Researcher: The target is the small subunit of nitrite reductase (NAD(P)H) from Pseudomonadota: MTEWVKVCSKSELPDDSGVGALVHGHQIALFYQAELDRVFAIDNHDPVMDANVICHGIIGDLKGQWVVASPLLKQHYNLETGQCLEKSELRLRVWPVRVCQDQIEVQWAGA

The starting antibody Fv, numbered sequentially along each chain, is: VH: EVQLLESGGGLVQPGGSLRLSCAASGFTFDEQIDSWVRQAPGKGLEWVSAIIIADGSTYYADSVKGRFTISRDNSKNTLYLQMNSLRAEDTAVYYCARTKLNQITAFYLWGRGTLVTVSS VL: QSVLTQPPSVSAAPGQKVTISCSGSSSLGDLPFVSWYQQLPGTAPKLLIYDDSNRASGIPDRFSGSKSGTSATLGITGLQTGDEADYYCGTLDVEKRQIVFGGGTKLTVL

In silico complex, binder last:
Amino acid sequence: MTEWVKVCSKSELPDDSGVGALVHGHQIALFYQAELDRVFAIDNHDPVMDANVICHGIIGDLKGQWVVASPLLKQHYNLETGQCLEKSELRLRVWPVRVCQDQIEVQWAGA
Amino acid sequence: EVQLLESGGGLVQPGGSLRLSCAASGFTFDEQIDSWVRQAPGKGLEWVSAIIIADGSTYYADSVKGRFTISRDNSKNTLYLQMNSLRAEDTAVYYCARTKLNQITAFYLWGRGTLVTVSS
Amino acid sequence: QSVLTQPPSVSAAPGQKVTISCSGSSSLGDLPFVSWYQQLPGTAPKLLIYDDSNRASGIPDRFSGSKSGTSATLGITGLQTGDEADYYCGTLDVEKRQIVFGGGTKLTVL
């Protein structure tokens, strides 16, 4: 079953800084990029170090892709696909996200 | 200025237990990582354990897995190391030390150390 | 057993240059995020170099770091008697998710 889950207000999401959110027991990292007026939702788990720290990463444009760099080992994940740029076997889950009346919602489709 | 101060060292028999504390005198941030590093008398540095403050993930050296537990009480700004089943080779000065998420091998802050002696 | 190998000792006269090597076993692969420490007698270690080549705050530029593959080097120029200390390298063992230190090098300034 899919549903849109309210996570936080847009005002609670600082420009270029990440916020961790818990959606049905799953940790999601949310990022707001102000120039694009876009919110991204990606898994908070860093599989290389087995830690929930992606929301502490830095976002940016790299080689025409918007990415987040993991804070621990600096590997880059595409914010739209979840694909790791350095290691083809690694992919983070990404979620559809929308802003509805200043509320950020993430589309949950189950595990 | 942040300072780290270890306590709880002492003389303990083999098979015994001891809990070390490390009090931080200033503010601690989520992007910080706290570690224990030990140094046996006349020997080099050995990393023991770390905890990521942001999410509580813990890591251990092979020599201490299953015997030592790192933990942190954020309300007291204090790092702990519970040491069980102590052995003579655990005799060392134990330092608490701090790195950051984006510089995980850079121990930029160290305590003065506390001596643990495991002997009959 | 340390997976990072350093020479046990090095020496040189005041004003000269020394290098201290840090070699990783093949199981470490390339050494990520190499750090270097100075430990004066009776004191806690002090960070000199992080991320292979960046000097820590307050460290003079006569200390330098470099890395190539599985090996790293600390360079010290213009040696002073106050540089006599033990020096350690450190890195991350990514597979084990553990921090590892080299065995240490005693620097003597003659």

Modeller: All structures and binding outcomes here are computed predictions, and none has been measured.

Researcher: VH Asp55 rests against target Ala51 and Asn52, hydrogen-bonding to the Asn52 backbone, while VH Tyr59 bonds to the backbone of target Met49. Would Asp55Leu with Tyr59Leu tighten or loosen the grip?

Modeller: Loosen it sharply, by prediction, and no reliable pose emerges. Leucine side chains cannot hydrogen-bond, so the pair probably removes two anchors on the target backbone.

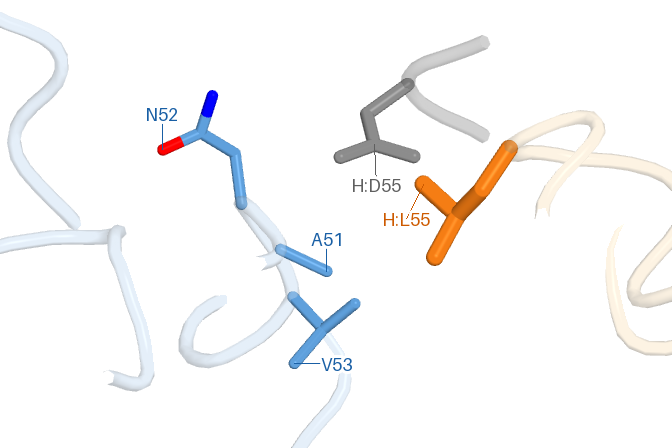
VH Asp55Leu beside target Ala51, Asn52 and Val53, with the old side chain gray, the new one orange and target residues blue. In every panel, a dashed line is a polar contact in that particular model; the text follows the consensus of the predictions, so the two can differ.

Researcher: VL Phe33 lies against target Leu73 and Lys74. VL Arg97 touches Met49 and bonds to the backbone of target Pro47 and Val48. How would VL Phe33Tyr and Arg97Met, with VH Tyr59Met, fare against the parent?

Modeller: Likely far worse. VL Tyr33 adds hydrogen bonds to the target backbone from Leu72 to Lys74, but both methionines forfeit their predecessors' bonds, and VL Leu92 loses target Met49. The losses along that loop seem to outweigh the gain.

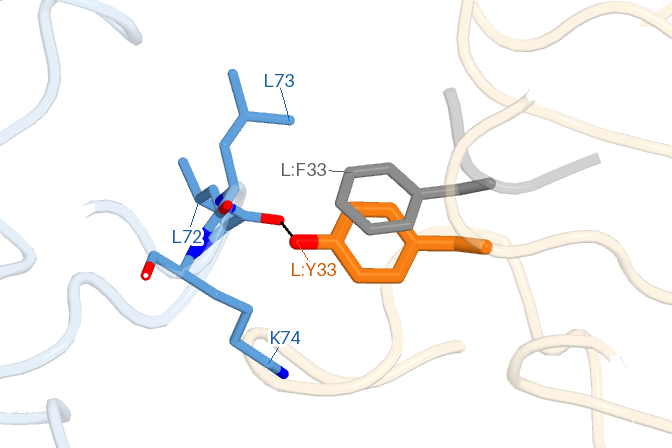
VL Phe33Tyr with target Leu72, Leu73 and Lys74.

Researcher: VH Ile52 grazes target Ala51, Val53 and Leu72, and VH Ser57 grazes Asp50 and Ala51. Should we expect improvement from VH Ile52Met, Asp55Arg and Ser57Gly?

Modeller: No, expect a steep decline. VH Met52 settles against Ala51 and Leu72, but Arg55 only brushes Asn52 and Gly57 has no stable contact. The pose shifts, and VH Ala54 leaves target His56. The lost Asp55 bond may contribute.

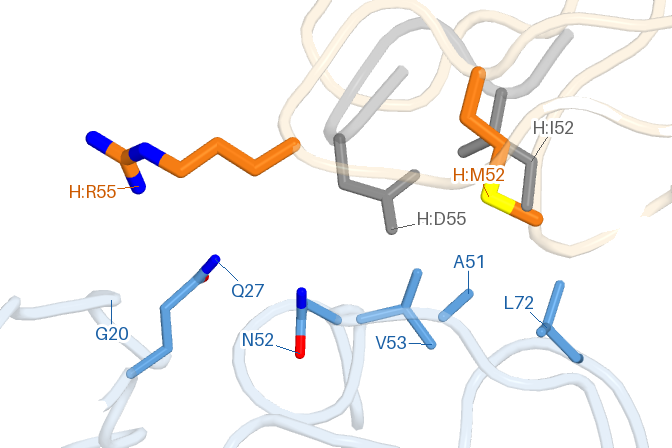
VH Asp55Arg and Ile52Met near target Ala51, Asn52, Val53 and Leu72.

Researcher: In which direction does VH Ile52Leu alone push binding, given those light contacts?

Modeller: Nowhere much, the prediction says. Leucine still skims target Ala51 and Val53, though no longer Leu72. So marginal a contact apparently tolerates either isomer. The parent is unchanged.

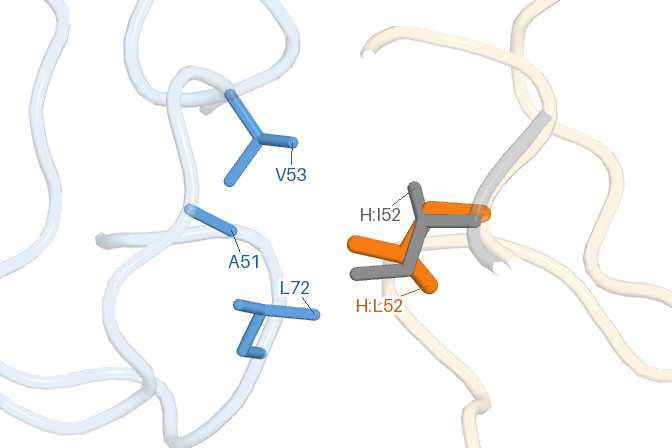
VH Ile52Leu with target Ala51, Val53 and Leu72.

Researcher: VH Leu101, in CDR-H3, sits against target His56 and Leu72. Would VH Leu101Met with Asp55Leu strengthen or weaken the hold?

Modeller: Weaken it, as modelled. VH Met101 meets Val53, His56 and Pro71, and VH Asn102 gains hydrogen bonds. However, Leu55 cannot make the Asn52 bond, VH Ala54 loses His56, and VL Leu92 loses Met49. The new contacts apparently do not compensate.

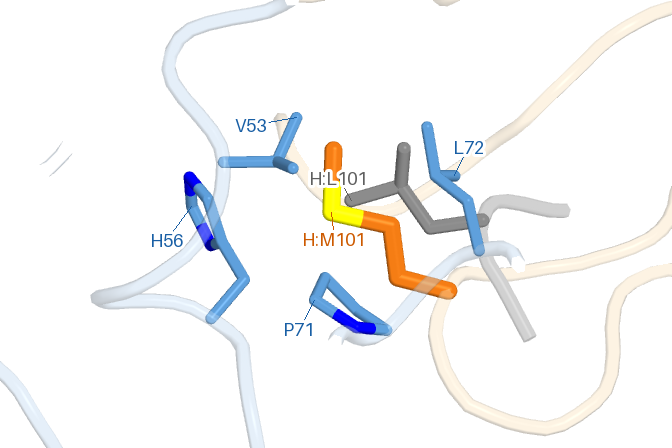
VH Leu101Met among target Val53, His56, Pro71 and Leu72.

Researcher: How would a variant with VH Asp55Tyr and VL Phe33Lys compare, changing the residues against target Asn52 and Leu73–Lys74?

Modeller: Likely worse than the parent. VH Tyr55 touches Asn52 without bonding, and VL Lys33 keeps only Leu73, perhaps repelled by Lys74. Despite new contacts elsewhere, VH Ala54 loses His56, and VH Asn102 loses its backbone hydrogen bond to Lys74.

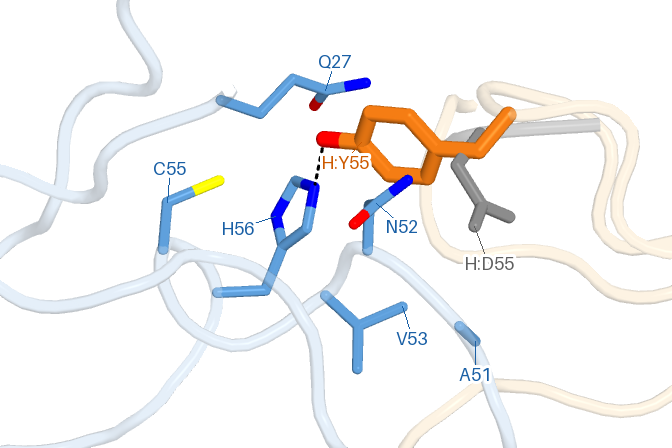
VH Asp55Tyr near target Ala51, Asn52, Val53 and His56.

Researcher: VL Val94 contacts target Leu73. If we introduce VL Val94Ile with VH Asp55Phe and Ser57Ile, should the binder improve?

Modeller: No, a large decline is expected. VL Ile94 keeps Leu73, VH Ile57 meets Ala51, and VL Asp51 gains a salt bridge to target Lys74. But VH Phe55 trades Asn52 for Val53 and His56, possibly displacing VH Ala54, which again loses His56.

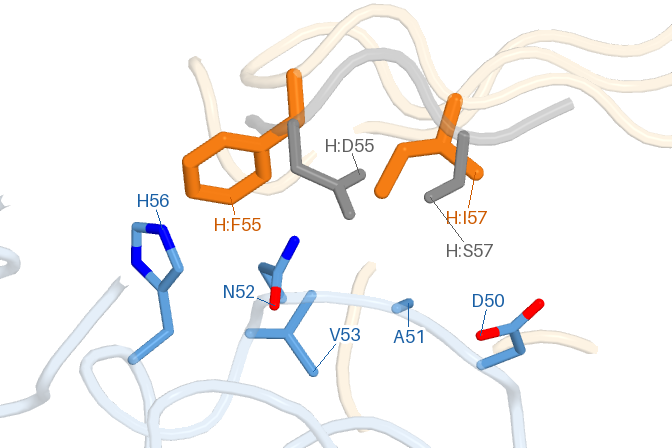
VH Asp55Phe and Ser57Ile along target Asp50 to Val53 and His56.

Researcher: Which way do VH Tyr59Asp and Leu101Val move binding? The old residues hold the target's Met49 backbone and its His56 and Leu72, respectively.

Modeller: Far downward in the prediction, with no trustworthy pose. Both replacements are shorter and may fail to reach their partners, though their effects cannot be separated.

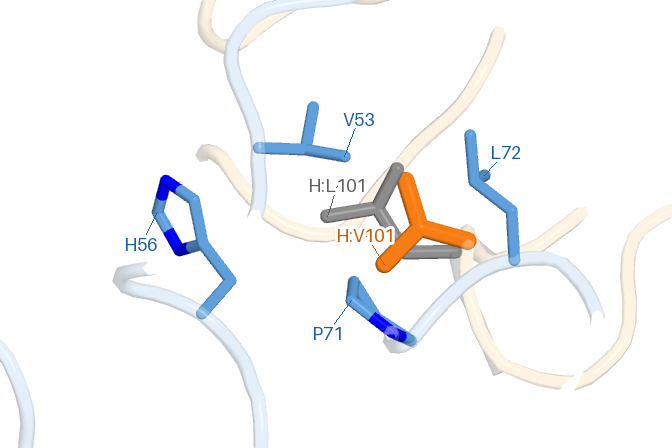
VH Leu101Val laid onto the parent's pose, with target Val53, His56, Pro71 and Leu72.

Researcher: Would VH Asp55Glu and Ser57Asp, beside target Asp50 to Asn52, tighten or loosen the grip together with VL Phe33Leu, beside Leu73 and Lys74?

Modeller: They are predicted to loosen it. VH Asp57 meets Ala51, VL Leu33 keeps only Leu73, and VH Ala54 loses His56. VH Glu55 touches Asn52 without the hydrogen bond, suggesting that length matters there even when charge is preserved.

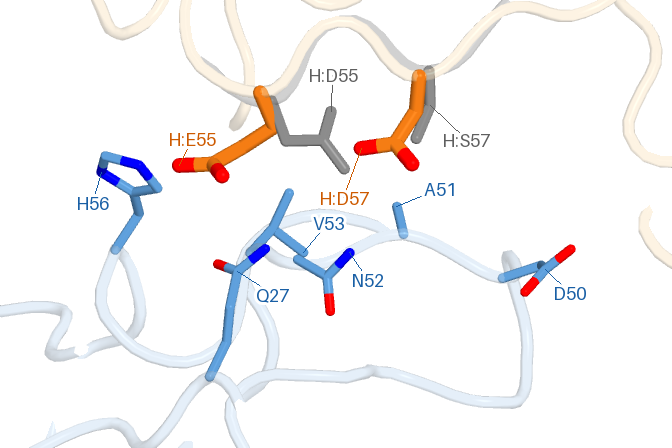
VH Asp55Glu and Ser57Asp near target Asp50 to Val53 and His56.

Researcher: VH Ile104 rests on target Leu72. How would Ile104Leu fare?

Modeller: Likely better, and it becomes the parent. Leucine touches the same Leu72, so the contacts alone do not explain the gain. Branching farther from the backbone may fit this hydrophobic spot more comfortably.

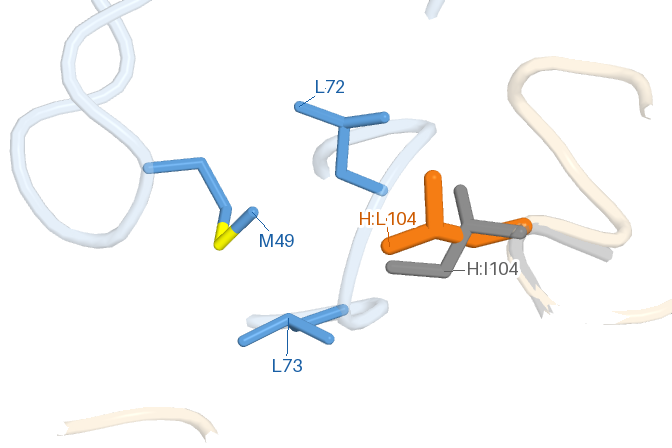
VH Ile104Leu with target Met49, Leu72 and Leu73.

Researcher: In this parent, VL Arg97 adds a salt bridge with target Asp50 to its backbone bonds, and the VH Asn102 backbone bonds to Lys74. Should VH Asn102Tyr with VL Arg97Asp bring improvement?

Modeller: No, expect a severe drop, with no dependable pose. Aspartate cannot donate arginine's hydrogen bonds and would plausibly repel Asp50. The tyrosine's share is unknown.

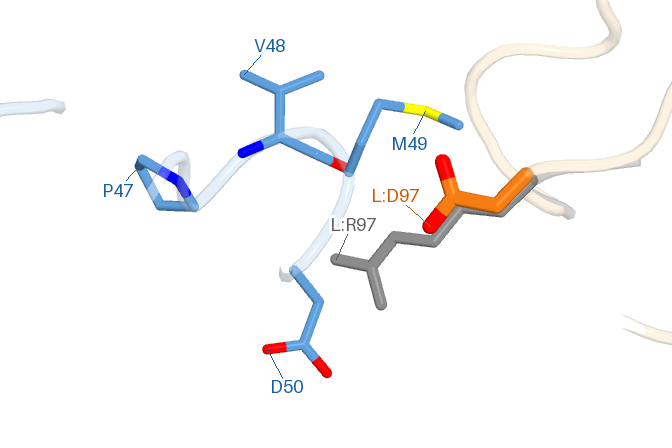
VL Arg97Asp laid onto the parent's pose, with target Pro47, Val48, Met49 and Asp50.

Researcher: VH Gln32 has no stable target contact, while VL Leu92 touches Met49 and Leu73. Where do VH Gln32Asn and VL Leu92Ile take binding?

Modeller: Upward, as computed, and both carry forward. VH Asn32 stays out of contact and VL Ile92 keeps only Met49. Elsewhere, VH Glu31 hydrogen-bonds to His56, Leu101 gains Val53, and Leu104 gains Leu73. The benefit may be indirect, through the loops settling differently.

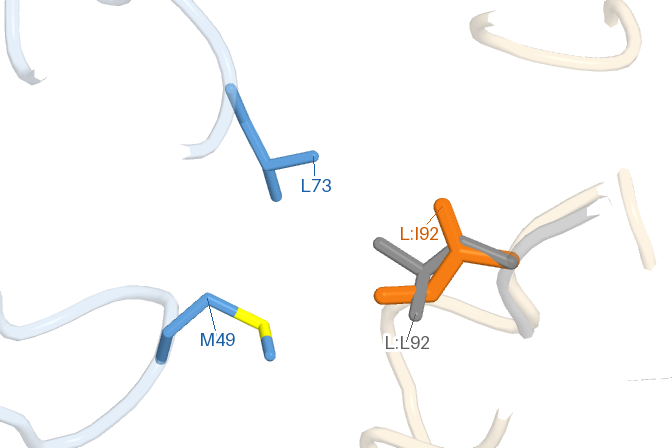
VL Leu92Ile with target Met49 and Leu73.

Researcher: VH Ile53 makes no lasting contact, Ala54 touches target His56, and Asn102 bonds to Lys74. Would VH Ile53Val, Ala54Val and Asn102Asp firm or slacken the grip?

Modeller: Firm it, by prediction, so all three join the parent. Val53 of VH remains out of contact, Val54 keeps His56, and Asp102 keeps the backbone bond. VH Ile52 gains Leu72, while Leu101 loses target Val53. Valine may cover His56 better, and aspartate may suit the positive Lys74, but neither edit is tested alone.

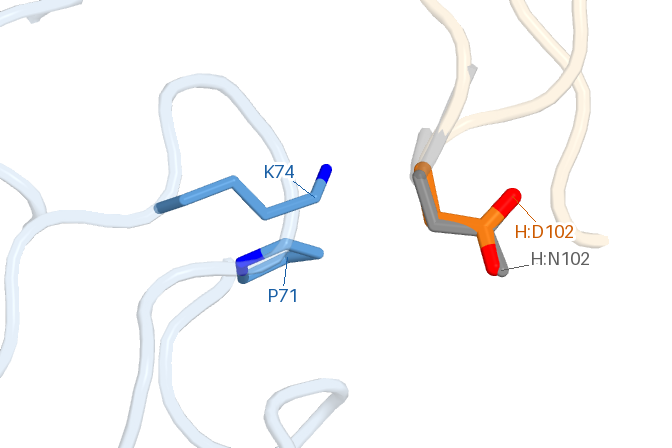
VH Asn102Asp with target Pro71 and Lys74.

Researcher: VH Ile33 brushes target Leu72, Ser57 brushes Asp50 and Ala51, and Leu104 covers Leu72 and Leu73. How would VH Ile33Tyr, Ser57Leu and Leu104Phe compare with the parent?

Modeller: Likely much worse. VH Leu57 presses on Asp50 and Ala51, and Phe104 extends to Met49, but Tyr33 finds no stable contact. VH Ile52 loses Leu72 and VL Ile92 loses Met49, so the added bulk may crowd out neighbours.

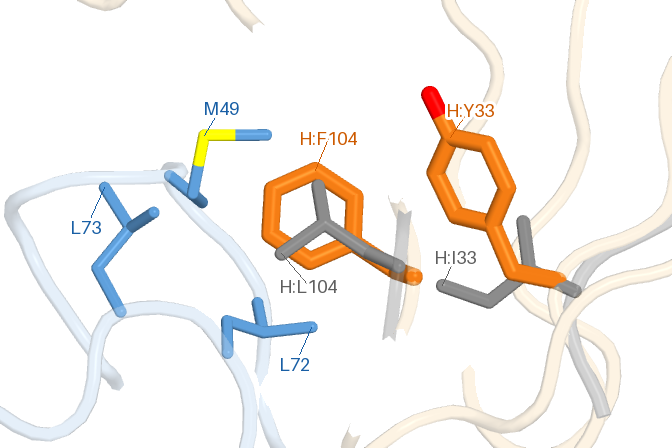
VH Leu104Phe and Ile33Tyr near target Met49, Leu72 and Leu73.

Researcher: Which design is best overall?

Modeller: The one carrying VH Gln32Asn, Ile53Val, Ala54Val, Asn102Asp and Ile104Leu, plus VL Leu92Ile. It is predicted to bind far better than the start, with a confidently modelled interface: VH: EVQLLESGGGLVQPGGSLRLSCAASGFTFDENIDSWVRQAPGKGLEWVSAIIVVDGSTYYADSVKGRFTISRDNSKNTLYLQMNSLRAEDTAVYYCARTKLDQLTAFYLWGRGTLVTVSS VL: QSVLTQPPSVSAAPGQKVTISCSGSSSLGDLPFVSWYQQLPGTAPKLLIYDDSNRASGIPDRFSGSKSGTSATLGITGLQTGDEADYYCGTIDVEKRQIVFGGGTKLTVL

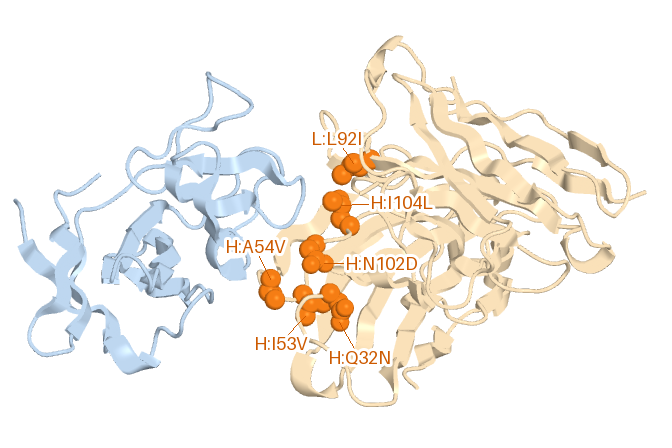
The final complex, with the target pale blue, the binder pale orange and side chains that differ from the start as orange spheres.

Researcher: What does this target want from a binder?

Modeller: The predictions favor hydrogen bonds to the backbone of its Pro47–Asn52 loop, from VH Asp55, VH Tyr59 and VL Arg97. Every variant replacing one of these fares worse, although always alongside other edits.

They also favor close hydrophobic packing: VH Ile52, Leu101 and Leu104 on Leu72, VL Phe33 and Val94 on Leu73, and VL Ile92 on Met49. Target His56 takes VH Val54, Leu101 and a hydrogen bond from Glu31, while Lys74 bonds to the VH Asp102 backbone.

Avoid trading the polar anchors for hydrophobic contact, reversing the charge near target Asp50, or adding several bulky residues at once. The predicted gains come from small changes in size, branching or charge that leave the anchors intact.